A binder for this site on UPF0102 protein IPG76_12655, from an Acidobacteriota bacterium, had to cover hydrophobic side chains spread over a helix, strands and a loop while also accommodating the charged groups among them. The structures and binding effects described here are model predictions, and experiments might show something different.

Target sequence: MLTLFRRSNRKLNAKSHLELGRLGEALAIDFLKKNQYRIIAVNYTAPIGHSLSGRQISGEIDIIALDESSEPFILTFIEVKARSSVKIATPQAAVDLRKQRQIIRTSKVFRRTLGLQNDPFRFDVISVMISHDGESRIELLRDYFSDLDFRKVRWLDLPC

Starting minibinder, 64 residues: DDEELKREMKRIALNFAEISGRDKEEALRFFEESAPEMLEKNKNEPPEEVLRKFIYLIIRRFFQ

The two are predicted to dock like this:
């Protein structure tokens, strides 16, 4: 009897997403080191507040690094976006305002803990496209978002 | 003054060790080895600027 292997796309997709995330993070770290970033922390977590129900909320930042590629050196908080899709039309970094808000809050905790609250800082995104054959394409998107986007985001008097 | 600045430098070194997963004694040793030279070399600088220089010295020492 020919036993057709029934693959569970749900299991493979979940396992593939975990492996893709881990691989993307490793590739991002290697890329950053080669581009004059100094890695300070990976998968940094900190308490950032409480929900309305009183539950503690934690934030996470994928990579914290010092960008030494030009002067002045700039502290960077980096989100890694790993993908294996061939057709990506959507700018991924602009999609999740809730994630941006969480990263900003977490960065404030980090900066205060280390006495860097008055130093320049930046939020970067690394997009990692990983093909089936193992090739990767890495794109560093410097200054992709800022805390200013959330302090005065008002749509007052905008024309249609 | 120098004593308050030394306390802040030490506190930051220990916080860096905790965040980076490095040994606290290593960070303390680095503080003890570097602080006297930094204080002497920068004696005419505002304490705030000396502290910033120390923070970035730690970053470069402990993170490649």
């Amino acid at each position: 009897m020919l036993t057709l292997f029934r693959r569970s796309n749900r299991k493979l997709n979940a396992k593939s997403h975990l492996e893709l995330g881990r691989l993307g993070e490793a590739l991002a770290i290697d890329f950053l080191k080669k581009n004059q970033y100094r890695i300070i922390a990976v998968n940094y977590t900190a308490p950032i507040g409480h929900s309305l129900s009183g539950r503690q909320i934690s934030g996470e930042i994928d990579i914290i690094a010092l960008d030494e590629s030009s002067e002045p050196f700039i502290l960077t908080f980096i989100e890694v976006k790993a993908r294996s899709s061939v057709k990506i039309a959507t700018p991924q970094a602009a999609v999740d305002l809730r994630k941006q808000r969480q990263i900003i809050r977490t960065s404030k905790v980090f900066r205060r803990t280390l006495g860097l609250q008055n130093d320049p800082f930046r939020f970067d995104v690394i997009s990692v496209m990983i093909s089936h054959d193992g090739e990767s394409r890495i794109e560093l998107l410097r200054d992709y978002f800022s805390d200013l986007d959330f302090r005065k985001v008002r749509w007052l008097d905008l024309p249609c | 003054d120098d004593e308050e600045l030394k306390r802040e430098m030490k506190r930051i070194a220990l916080n860096f060790a905790e965040i980076s997963g490095r040994d606290k004694e290593e960070a303390l040793r680095f503080f003890e080895e570097s602080a006297p030279e930094m204080l002497e070399k920068n004696k005419n600088e505002p304490p705030e600027e000396v502290l910033r220089k120390f923070i970035y010295l730690i970053i470069r020492r402990f993170f490649q």

Two binder helices met the target. From helix 1, N15 hydrogen-bonded to the backbone of target T113, F16 touched target L114, and I19 lay against target Y44, F110 and L114. From helix 3, R52 formed a salt bridge with target D119, I55 covered target G115 and L116, and Y56 rested on target L66 and L116 while hydrogen-bonding to D119. Further along, I59 met target I40, R60 paired with target E68, and F63, in the binder's tail, lay across target R38, I39 and I40. Each design below made one substitution in the baseline, meaning the best design up to that point.

Bottom line on F16→Y: predicted binding was about the same. The helix 1 ring kept its contact with target L114 and also reached target I40, and binder I55 picked up L114. Meanwhile, binder F63 lost its packing and backbone hydrogen bond with target R38. The gains and losses may have cancelled, and the starting design remained the baseline.

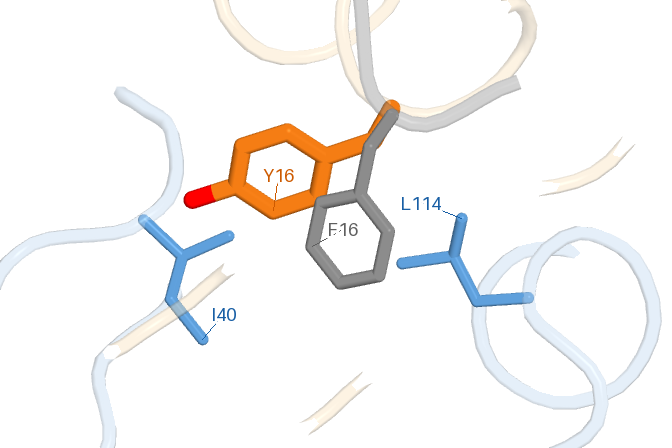
F16→Y beside target I40 and L114, with the old side chain in gray, the new one in orange and target residues in blue. In every panel, a dashed line is a polar contact in that particular model; the text goes by what most predictions agree on, which may be fewer bonds.

The note on I19→M read: probably a worse binder, by prediction. Isoleucine had reached from helix 1 to target Y44, F110 and L114. Methionine kept the latter two but exchanged Y44 for target T113. Both side chains are hydrophobic, so the branched, less flexible shape of isoleucine may have suited this partly aromatic patch better. I19 stayed.

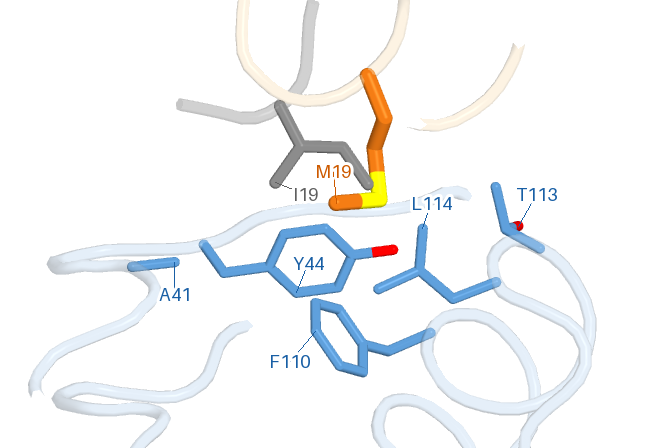
I19→M with target A41, Y44, F110, T113 and L114.

The takeaway for I12→V: modeled binding held steady. In helix 1, isoleucine had only grazed target L114, whereas valine, one carbon smaller, settled against it. That firmer contact brought no clear advantage, and the substitution was not carried forward.

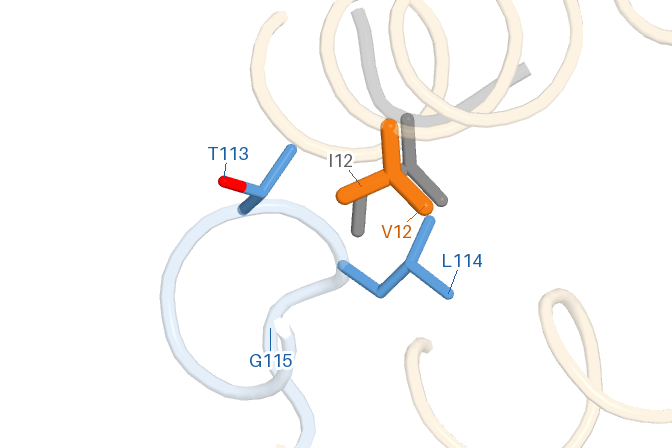
I12→V near target T113, L114 and G115.

The modeled complex suggested that F62→L, versus the baseline, greatly tightened binding to the target. Neither phenylalanine nor leucine held a consistent target contact from this tail position, and neighboring binder F63 lost its packing against target I39. The contacts did not explain the gain, although a smaller side chain might have let the end of helix 3 settle more favorably. The design with L62 became the baseline.

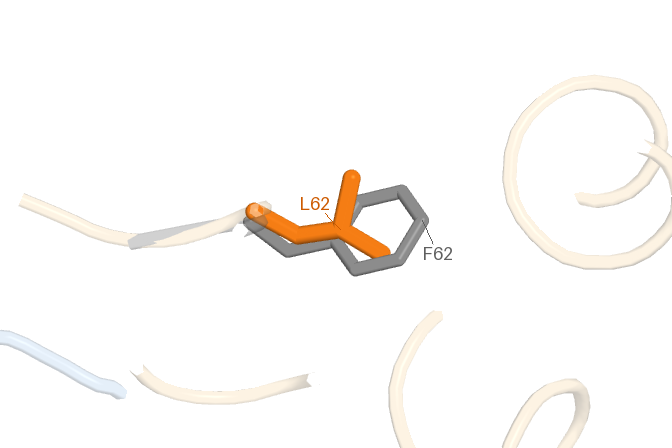
F62→L, with no target residue close enough to be drawn.

My read on I55→V: probably a loss in predicted affinity. The shorter helix 3 side chain kept target L116 and touched L114 in place of G115. Binder I19 gained target T113 and binder R60 gained target F73, but binder N15 lost its hydrogen bond to the T113 backbone. Removing one carbon may have changed how both helices were seated. I55 was retained.

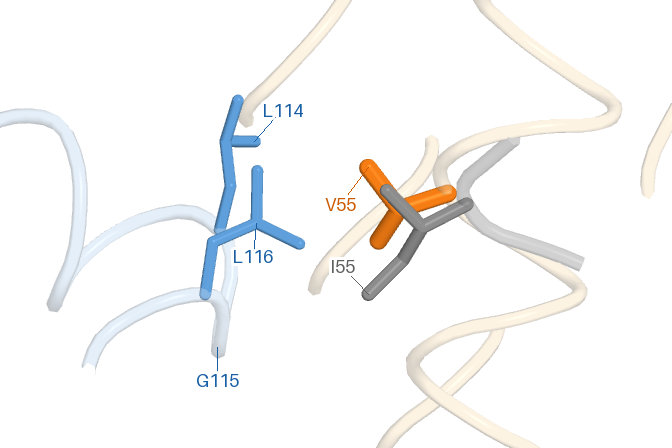
I55→V with target L114, G115 and L116.

Bottom line on Q64→I: poorer predicted binding. The binder's terminal glutamine had made a backbone-to-backbone hydrogen bond with target I39, while isoleucine had no lasting contact. Binder F63 also lost its backbone hydrogen bond to target R38, though binder I19 and R60 gained target T113 and F73, respectively. A side chain can influence main-chain geometry, so the branched residue may have drawn the tail away from the target strand. Q64 stayed.

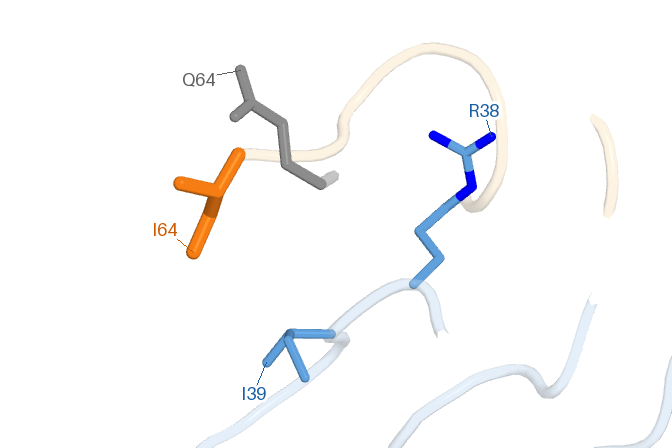
Q64→I near target R38 and I39.

The note on Y56→N read: probably a far worse binder in the model. From helix 3, tyrosine had lain against target L66, L116 and D119 and hydrogen-bonded to that aspartate. Asparagine maintained none of these contacts, and binder R52 also stopped packing against D119. The small amide was presumably too short to reach the carboxylate and too polar to replace a ring between leucines. The baseline was unchanged.

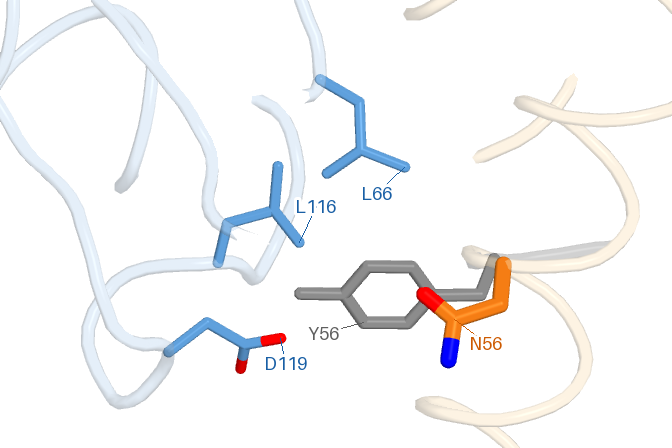
Y56→N with target L66, L116 and D119.

The takeaway for R60→W: computed binding deteriorated sharply. Arginine, late in helix 3, had formed a salt bridge with target E68 and a backbone hydrogen bond with target R38, despite lying near that residue's positive charge. Tryptophan gave up both and rested on target F73. Aromatic contact and relief from charge repulsion were apparently worth much less than the polar interactions, and R60 was kept.

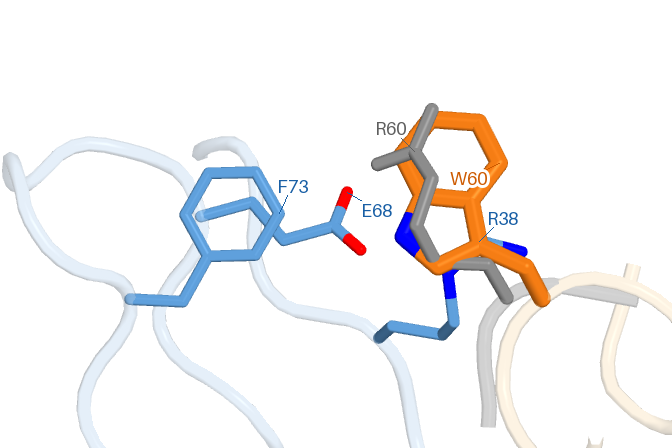
R60→W with target R38, E68 and F73.

The modeled complex suggested that Y56→H, versus the baseline, greatly loosened binding. Histidine still hydrogen-bonded to target D119 but lost tyrosine's packing against target L66, L116 and D119. Together with the asparagine result, this implied that a hydrogen bond alone was insufficient and that the larger ring's coverage of the leucines mattered. Y56 stayed.

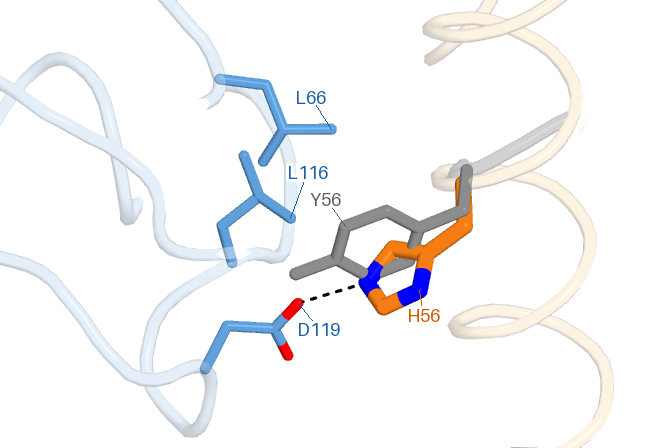
Y56→H with target L66, L116 and D119.

My read on N15→Y: probably no real difference in predicted affinity. Tyrosine gave up the hydrogen bond from helix 1 to the target T113 backbone, made one to target Y44, and spread over target F110, T113 and L114. Binder I19 lost L114, binder I55 moved from target G115 to L114, and binder R60 gained target F73. This looked like an even exchange of interactions, and the baseline kept N15.

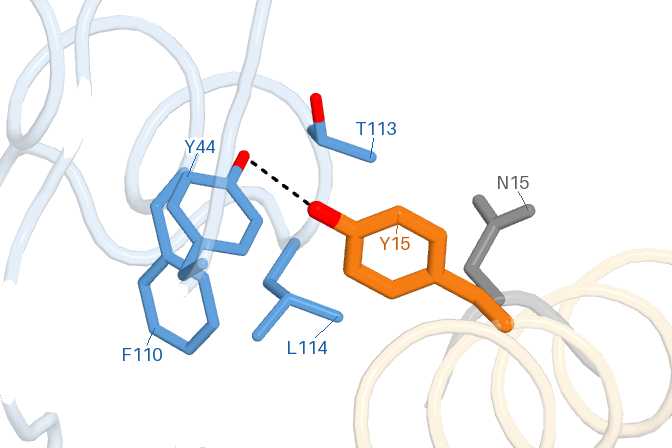
N15→Y with target Y44, F110, T113 and L114.

Bottom line on I55→M: much poorer binding in the model. Like valine, methionine touched target L114 and L116 instead of G115 and L116. Binder R60 gained target F73, and binder F63 lost its backbone hydrogen bond to target R38. Each of these changes had also appeared in a neutral design, so they explained little. A flexible, unbranched chain may simply have fitted less well than isoleucine, which was retained.

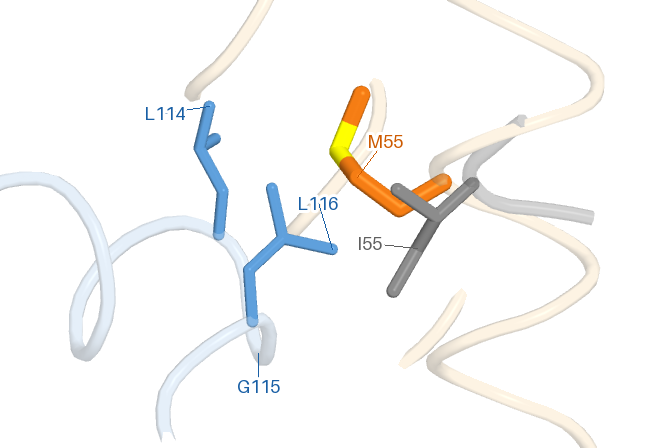
I55→M with target L114, G115 and L116.

The note on N15→L read: expected to be a far worse binder. Leucine lay against target T113 and L114, but its side chain could not hydrogen-bond to the T113 backbone. Binder I55 lost target G115, while binder R60 gained target F73. Tyrosine had replaced asparagine's hydrogen bond with another and leucine had not, which suggested that this position needed a polar group. N15 stayed.

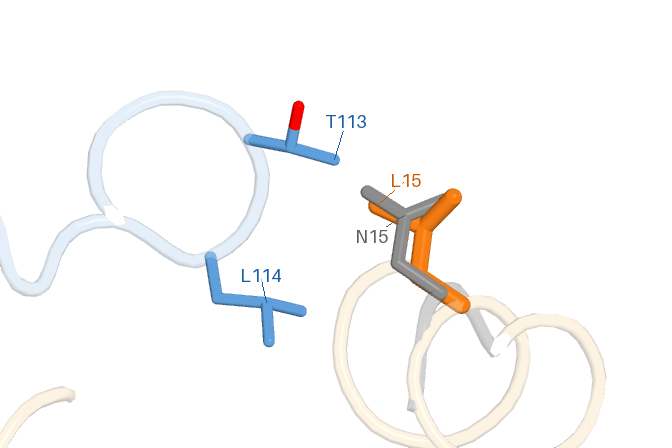
N15→L beside target T113 and L114.

The takeaway for F63→E: predicted binding held roughly steady. Phenylalanine had lain on target R38 and I40, with a backbone hydrogen bond to R38, whereas glutamate found no stable partner. Elsewhere, binder I19 gained target T113, binder R60 gained target F73, and binder I55 shifted from target G115 to L114. The ring's contacts therefore seemed dispensable, or at least replaceable. The substitution was not adopted.

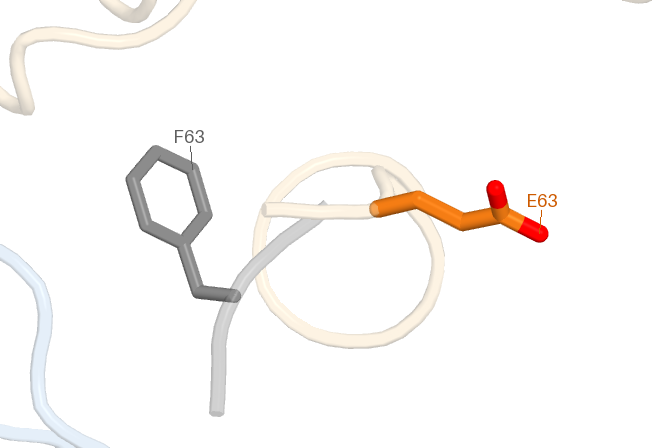
F63→E, with the old binder laid onto the new pose and no target residue close enough to be drawn.

The modeled complex suggested that I55→F, versus the baseline, loosened binding by a wide margin. The ring contacted target L114 and L116, and binder I59 gained target R38. However, binder Y56 lost its packing against target L116 and D119, and binder R60 lost its backbone hydrogen bond with R38. The added bulk may have displaced helix 3. Smaller, unbranched and aromatic replacements had now all fared worse, pointing to a need for isoleucine's particular shape, and I55 remained.

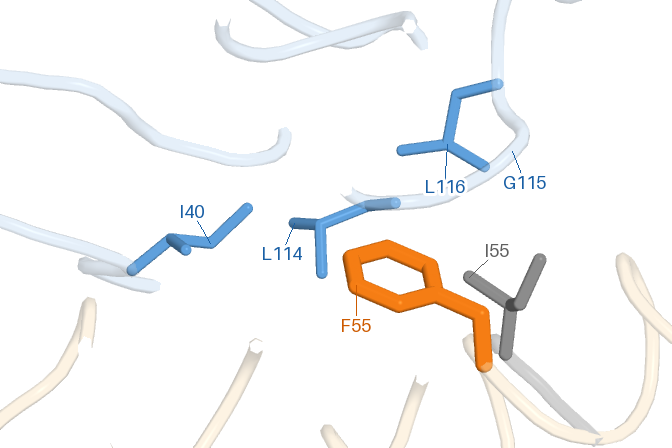
I55→F with target I40, L114, G115 and L116.

My read on I59→V: probably a large loss in computed affinity. Valine kept isoleucine's contacts with target I40 and L66 and added target R38. Earlier in the same helix, though, binder I55 lost target G115 and binder Y56 lost target L116. The helix may have shifted to bring the shorter side chain into contact, at the expense of packing nearby. I59 was kept.

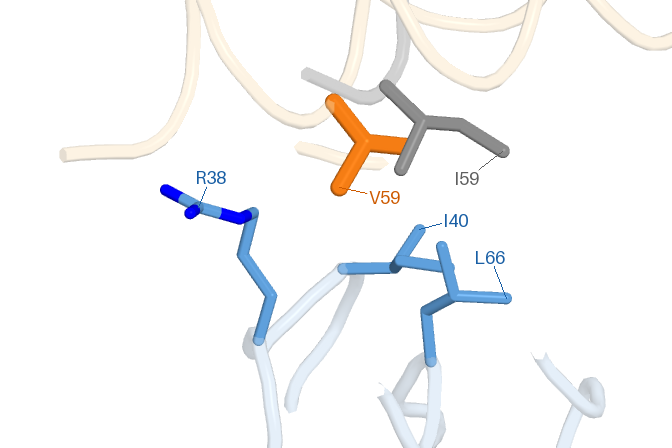
I59→V with target R38, I40 and L66.

Bottom line on F63→P: improved predicted binding. Proline made no persistent target contact, giving up the packing against target R38 and I40 and the backbone hydrogen bond to R38. Binder I19 gained target T113, binder I55 moved from target G115 to L114, and binder R60 gained target L66. Glutamate had produced much the same rearrangement without benefit, except that R60 had gained target F73 there. Proline's restricted backbone may have helped seat the end of helix 3, though the contacts did not establish this. P63 joined L62 in the baseline.

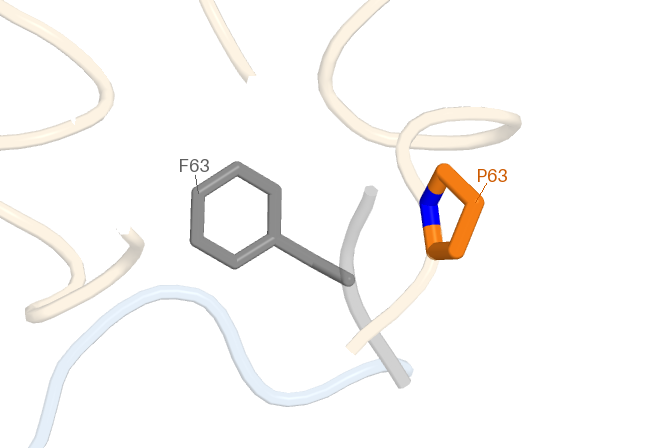
F63→P, with the old binder laid onto the new pose and no target residue close enough to be drawn.

The note on I59→Y read: predicted to be a much worse binder. Tyrosine kept target L66 but lost target I40. Along helix 3, binder I55 lost target L114, binder Y56 lost target L116, and binder R60 lost its backbone hydrogen bond with target R38. Both shrinking and enlarging residue 59 had thus separated Y56 from L116, suggesting that its size helped set the position of the helix. I59 stayed.

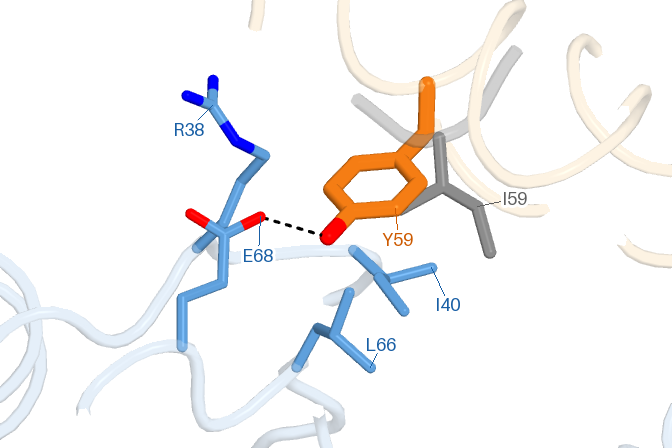
I59→Y with target R38, I40, L66 and E68.

The best design overall carried F62→L and F63→P. It was predicted to bind far better than the starting design, and its interface was modeled with confidence.

Final sequence: DDEELKREMKRIALNFAEISGRDKEEALRFFEESAPEMLEKNKNEPPEEVLRKFIYLIIRRLPQ

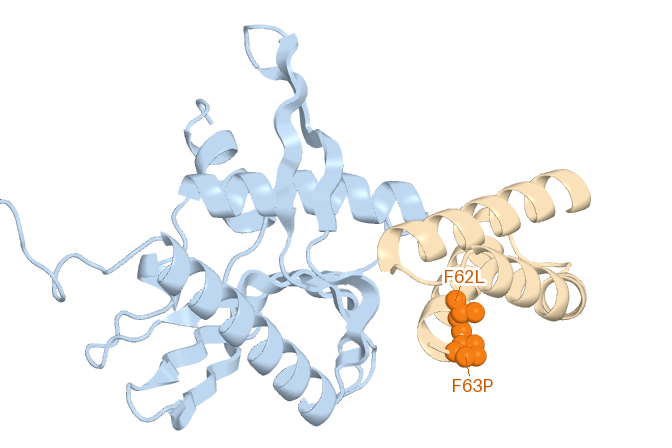
The whole final complex, with the target in pale blue, the binder in pale orange and the side chains from F62→L and F63→P as orange spheres.

For this target, the predictions favored a closely fitted helix 3. They called for isoleucine at binder position 55 against target L114 and L116, and again at 59 against target I40 and L66. Tyrosine at 56 combined coverage of target L66 and L116 with a hydrogen bond to D119, and arginine at 60 paired with target E68. Binder R52 supplied a salt bridge to D119, though it was never varied. On helix 1, the predictions favored isoleucine at 19 against target Y44, F110 and L114, and a hydrogen-bonding side chain at 15, either asparagine or tyrosine. Conservative changes at 12 and 16 made little difference.

In the binder's tail, the predictions favored leucine at 62 and proline at 63, although neither held a target contact, and glutamine over isoleucine at 64. The changes to avoid, according to the models, were altering the size or branching of the isoleucines at 19, 55 and 59, putting a smaller polar residue at 56, and trading the polar interactions at 15 or 60 for hydrophobic contact alone.